# Fitting a minibinder to an Abiotrophia UPF0302 protein

An aspartate on a target loop draws tyrosine and arginine side chains of the binder around it. It marks one end of a site that continues along the helices of a UPF0302 domain-containing protein from Abiotrophia.

The target sequence, possibly one domain of the protein: MINKHQRKRQFIAWLLQHYRHANPTVNYFLEFLMVQPDYIQYVEFSDQVEYASHGVYISYVEQTAVPFRYYKEGKSYSSCEQAFHDLRLNAQGAQPVTFYIELNIPDYIATLYRYDLFTQPDYLPEDSAFLDQLEMGLTQVTRQVRRKQLKEQVDLALDQGAFDIVNQLLNQLEELEGHDQDY

The starting minibinder, 70 residues with three helices: SYKDLSPRNRMAMRRIIKFVREFLKEEGREEKLDEALEMLVEFFEENKDKEVTIEELEEFKERVLERALQ

The two are predicted to dock like this:
């Protein structure tokens, strides 16, 4: 298992292998982060970074109207050089803050989760009622799916005559159903 | 693409991915993460023109978790 710093470097290496930005300063900025631990430690990848106190948006969509944007405390800048300058000053300061990067590439969120690099955008409000309902459903579905899978395993073990396995599986089913009260 | 999704669909997608990854880790099935992510990306892309309802998300969550445990 590799640490987060190494995962960030691997993700940026992957990004540079698959995508080249039209602005050379953007490519240089990413290459610099890949090899400089003093700066990459203050970089996180997230979503809707226009709402972060320090957000960097990079688009690889061909002919996009917004190929790059740097958001600083509610203002925006088109200069990657400004973002790079501010990141370096931040890393040398007494109380560094996090810079959040968002990329517009195919499968962005899924790729970040594969690298275990997605940082929840703590700067956004949450709809807690909607999210609580969603999480309750996930818990209920998990129990239902485990019960169904155990029943299928019992049927398979019976078909194979593996009766010691059947007894173990039935005990697991009994424990699961003992906790399940319509939930 | 992800940027074409509504803010609510993006919030839902982020939360479901977080839950599915934590579930796979607890079940020792982290190798299933890529398949689960592909299903999630496809589902939200197919529904990018509307806000997905809780009912639709619950049906989809069941499919993802069932596939993840196979």
């Amino acid at each position: 298992m590799i640490n987060k710093h190494q995962r960030k470097r691997q993700f940026i290496a992957w990004l540079l292998q698959h995508y080249r930005h039209a602005n050379p300063t953007v490519n240089y900025f990413l290459e610099f982060l890949m090899v400089q631990p003093d700066y990459i430690q203050y970089v996180e990848f997230s979503d809707q970074v226009e709402y972060a106190s320090h957000g960097v948006y990079i688009s690889y969509v061909e002919q996009t109207a917004v190929p790059f944007r740097y958001y600083k405390e509610g203002k925006s800048y088109s200069s990657c050089e400004q973002a790079f300058h501010d990141l370096r000053l931040n890393a040398q300061g007494a109380q560094p803050v996090t810079f959040y990067i968002e990329l517009n590439i195919p499968d962005y969120i899924a790729t970040l989760y594969r690298y275990d690099l997605f940082t929840q955008p703590d700067y956004l409000p949450e709809d807690s009622a909607f999210l609580d309902q969603l999480e309750m459903g996930l818990t209920q579905v998990t129990r239902q799916v485990r019960r169904k899978q155990l029943k299928e395993q019992v049927d398979l073990a019976l078909d194979q005559g593996a009766f010691d396995i059947v007894n173990q599986l039935l005990n697991q089913l009994e424990e699961l159903e003992g906790h399940d009260q319509d939930y | 693409s992800y940027k074409d999704l509504s803010p609510r669909n993006r919030m839902a997608m982020r939360r479901i991915i977080k839950f599915v990854r934590e579930f796979l880790k607890e079940e020792g099935r982290e190798e299933k993460l890529d398949e689960a992510l592909e299903m999630l990306v496809e589902f939200f892309e197919e529904n990018k023109d509307k806000e997905v309802t809780i009912e639709e998300l619950e049906e989809f969550k069941e499919r993802v978790l069932e596939r993840a445990l196979q």

All structures here are models, and computation, not experiment, decides whether a mutation strengthens, weakens or maintains binding. Each mutant is built on and compared with the current lead, the best design so far.

## R14K

Can lysine stand in for this arginine on binder helix 1? The swap is predicted to be harmless. Lysine keeps the salt bridge to target D47, the hydrogen bond to the Y113 backbone and the contact with F118, while trading packing against P121 for Y113. With nothing gained, R14 stays.

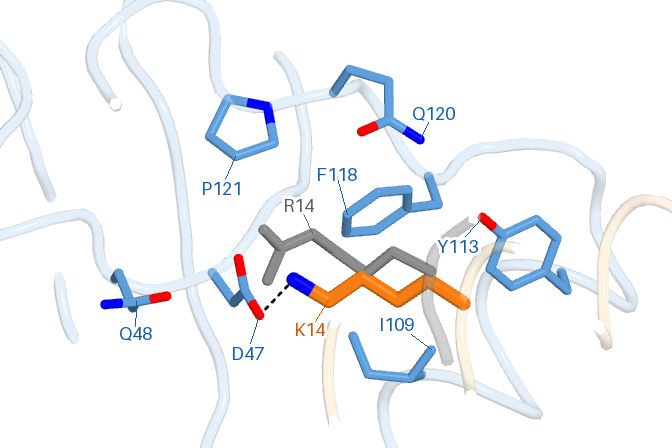
R14K near target D47, Y113 and F118, with the old side chain gray, the new one orange and target residues blue. Throughout, dashed lines are the polar contacts of just the one model drawn; a bond that most other predictions lack is treated as absent in the text.

## R21K

What does the same swap do further along helix 1? Predicted binding is stronger. Both residues pair with target D116, but lysine also hydrogen-bonds to the backbone of target Y113, suggesting that the shorter side chain places its charge better. This mutant becomes the current lead.

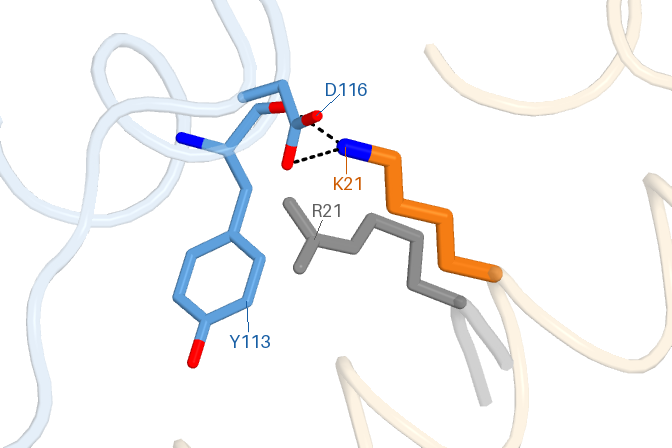
R21K beside target Y113 and D116.

## L69H

How does histidine fare at the end of helix 3? It is expected to hurt. Leucine rests against target Q149, and histidine keeps that contact and adds a hydrogen bond, while binder I54 loses target L134. The new bond may do little more than replace one to water. L69 remains.

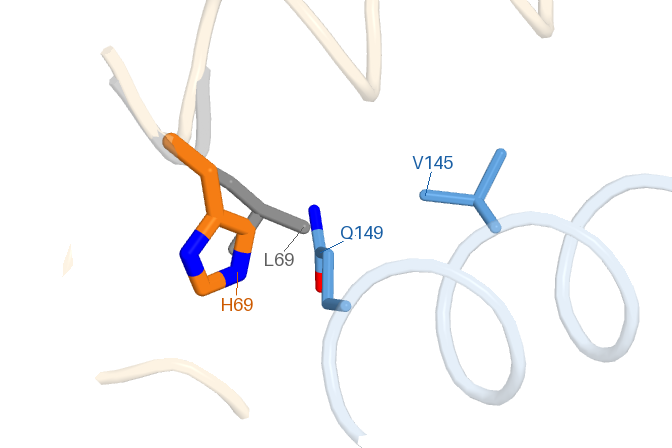
L69H with target V145 and Q149.

## E38L

What if a glutamate on helix 2 becomes leucine? The modelled interaction gets weaker. Neither residue touches the target consistently, so contacts do not explain the result. The mutation is dropped.

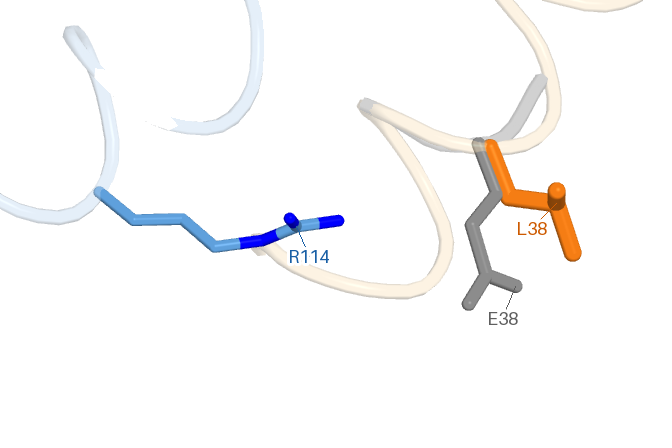
E38L shown with target R114.

## R10W

Does tryptophan suit position 10, early in helix 1? It is predicted to destabilize the complex severely. Arginine forms a salt bridge with target D47, whereas the mutant cannot be placed reliably on the target, leaving its contacts unknown. Lost charge and added bulk are plausible causes, and R10 is kept.

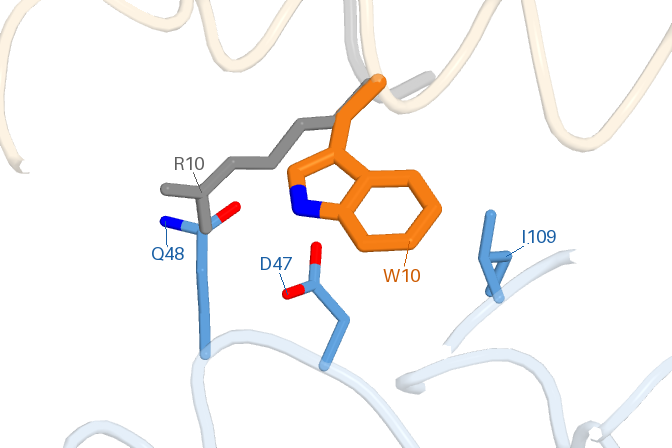
R10W laid onto the current lead's pose, near target D47, Q48 and I109.

## I54Y

What follows when tyrosine replaces this isoleucine on helix 3? Predicted binding is weaker. Isoleucine nestles against target F130, Q133 and L134. Tyrosine hydrogen-bonds to the Q133 backbone but gives up both hydrophobic partners, and binder I16, F19 and E58 also lose contacts. The smaller nonpolar side chain seems the better fit, and it stays.

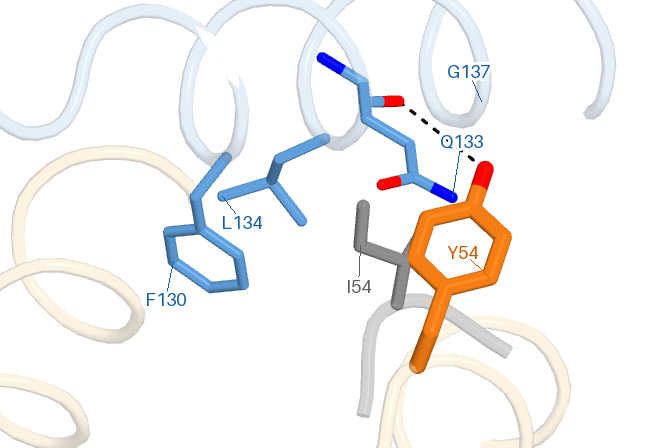
I54Y among target F130, Q133 and L134.

## E38Y

How does an aromatic ring do at position 38? Tyrosine is expected to hurt badly. Like glutamate, it has no lasting contact with the target, though binder L37 loses target R114 and binder I54 loses target L134. Since leucine also fares poorly, the retained glutamate may act indirectly, perhaps through its negative charge.

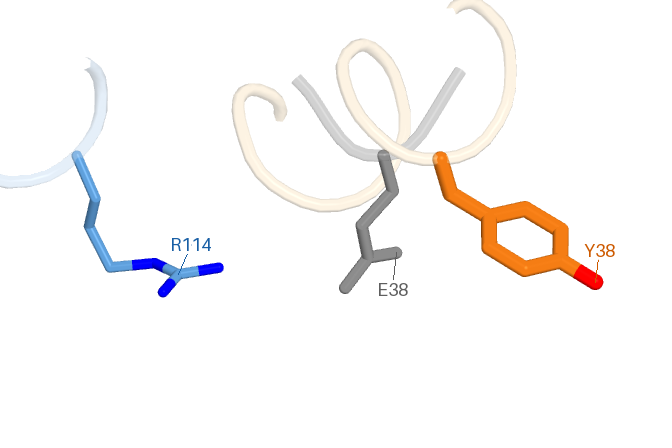
E38Y shown with target R114.

## K3R

What comes of arginine in the binder's opening loop? It is predicted to stabilize the complex. Arginine preserves lysine's salt bridge to target E102 and adds packing against target strand residues Y57 and N104, plausibly through its broad, flat tip. Binder K21 also settles against target Y113. The current lead now carries K3R+R21K.

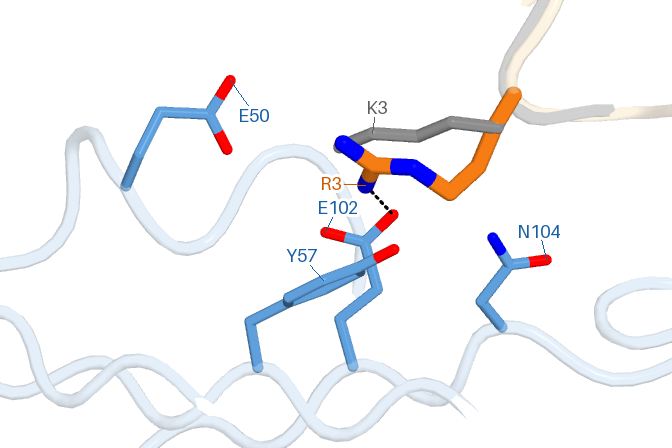
K3R beside target Y57, E102 and N104.

## D34Q

Can glutamine take over from this aspartate on helix 2? The modelled interaction gets much weaker. A salt bridge with target R114 becomes a neutral hydrogen bond, while binder K21 and F23 lose packing against target Y113 and R146, respectively. The target arginine appears to need an opposite charge, so D34 stays.

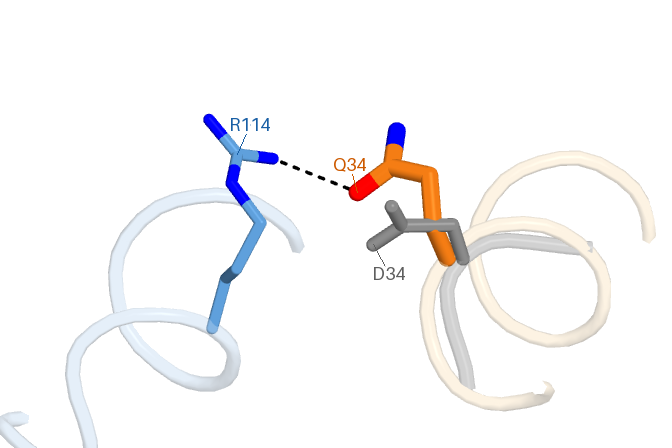
D34Q next to target R114.

## R14K

How does lysine at position 14 behave alongside K3R+R21K? Predicted binding is again about the same. Lysine holds on to target D47, F118 and the Y113 backbone, but not P121. Some contacts elsewhere slip, including binder R10's salt bridge to target D47, without evident cost. The current lead keeps arginine.

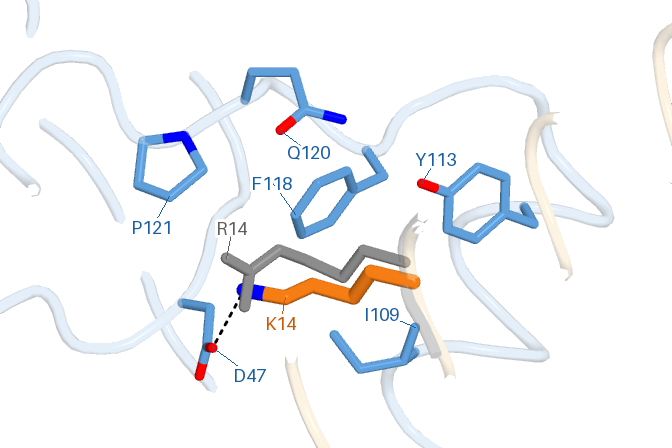
R14K with target D47, Y113, F118 and P121.

## R10L

What does leucine do at position 10? It is predicted to be harmful. Arginine pairs with target D47 and lies against Q48, whereas leucine only grazes them. Binder Y2 also shifts its hydrogen bond from target D47 to E102. Together with the tryptophan mutant, this suggests that the polar loop disfavors hydrophobic partners. R10 remains.

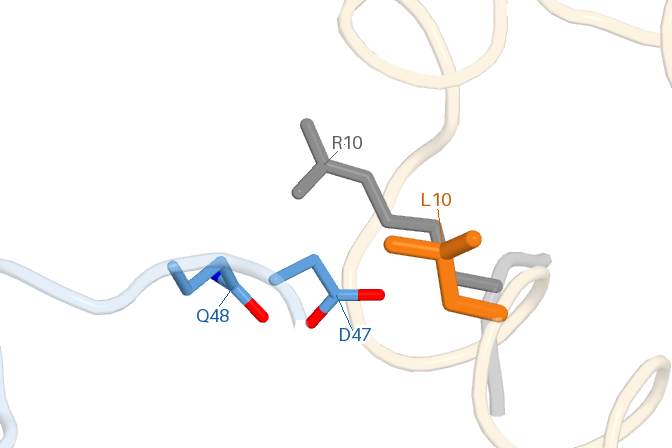
R10L near target D47 and Q48.

## E26P

What happens with proline late in helix 1? Predicted binding is far weaker. Glutamate forms a salt bridge with target R146, while proline finds no stable partner. Proline also lacks the backbone hydrogen that helices rely on, so distortion may compound the lost charge. E26 is retained.

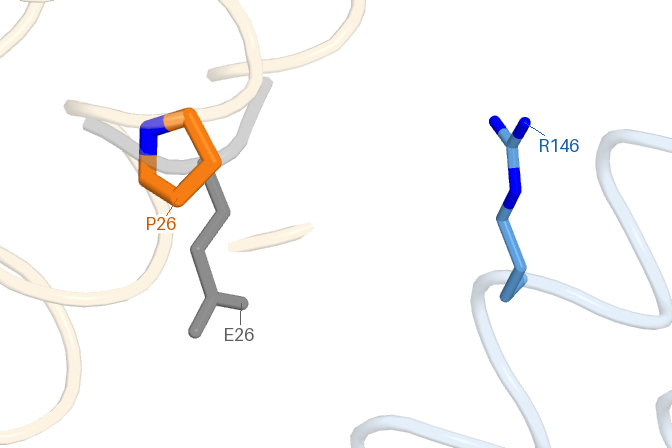
E26P beside target R146.

## K21F

Is phenylalanine a match for position 21? It is predicted to destabilize the complex greatly. The ring lies against target Y113 and R114 but cannot reproduce lysine's salt bridge to D116 or its bond to the Y113 backbone. Both arginine and lysine reach that aspartate, so positive charge probably matters here. K21 stays.

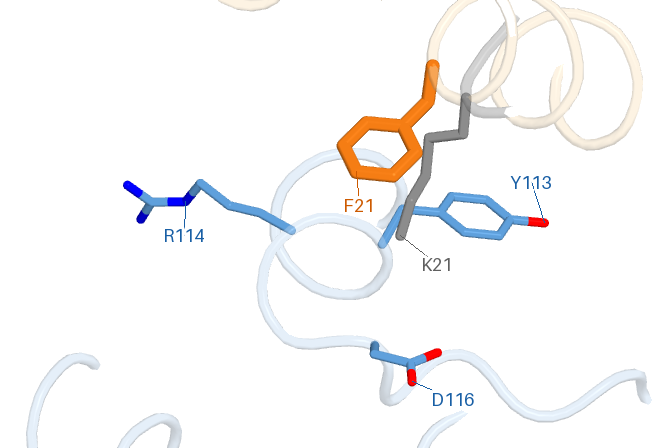
K21F among target Y113, R114 and D116.

## L65Y

How does tyrosine compare with this leucine on helix 3? It is expected to hurt. Both touch target T142 and V145, and tyrosine adds a hydrogen bond to T142. However, binder F23 loses that same threonine and binder R15 loses target L131, hinting that the ring crowds the interface. Leucine is kept.

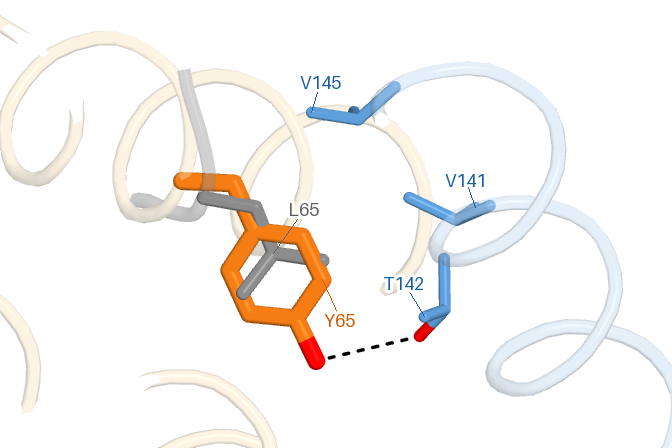
L65Y with target V141, T142 and V145.

## R3N

What if the loop arginine becomes asparagine? The mutation is predicted to be harmless. The salt bridge to target E102 becomes a hydrogen bond, and contact with target Y57 goes while N104 is retained. Binder R10 picks up a salt bridge to E102, which may compensate. The current lead keeps R3.

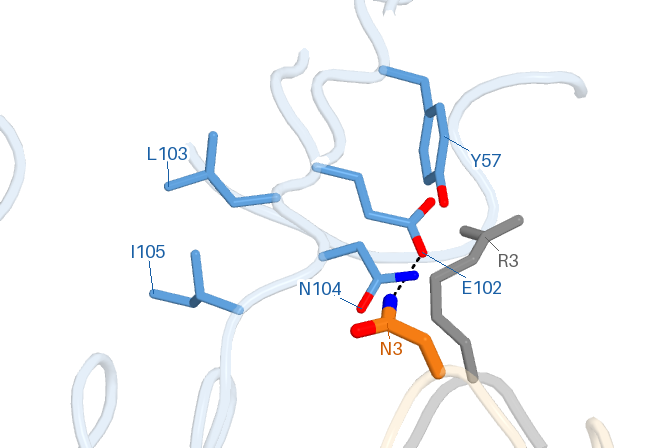
R3N near target Y57, E102 and N104.

## K61H

How does histidine fare midway along helix 3? The modelled interaction gets stronger. Like lysine, histidine sits against target L138 and V141 and hydrogen-bonds to T142, though the bond to the L138 backbone disappears. The contacts offer no clear explanation, but a mostly neutral ring may be easier to bury beside nonpolar residues. The mutation is carried forward.

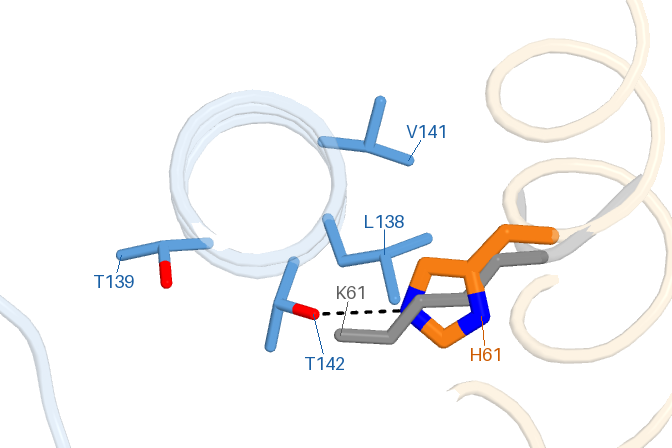
K61H beside target L138, V141 and T142.

## What this target wants

The best design overall is K3R+R21K+K61H, with predicted binding far stronger than the start's and a confidently modelled interface.

Its sequence: SYRDLSPRNRMAMRRIIKFVKEFLKEEGREEKLDEALEMLVEFFEENKDKEVTIEELEEFHERVLERALQ

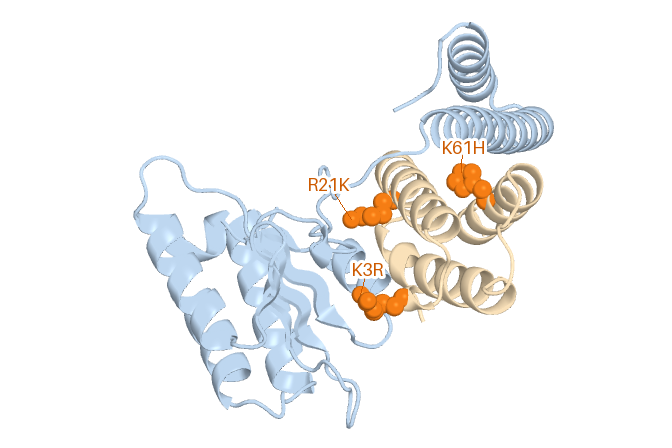
The final complex, with the target pale blue, the binder pale orange and the side chains of K3R+R21K+K61H as orange spheres.

The predictions favor matched charges. Binder R10 and either arginine or lysine at 14 face target D47, while lysine is preferred at 21, bridging target D116 and the Y113 backbone. Acidic binder residues meet the target's arginines: D34 pairs with R114, and E26 and E27 with R146. At binder position 3, arginine and asparagine serve about equally, each reaching target E102 and N104.

Along the target helix from F130 to Q149, the models favor close packing, supplied by binder F19 and F23, isoleucine at 54, histidine at 61 and leucines at 65 and 69. They disfavor tyrosine at 54 or 65 and histidine at 69, even though each adds a hydrogen bond. They also argue against hydrophobic replacements at 10, 21 or 38, neutral glutamine at 34 and proline at 26.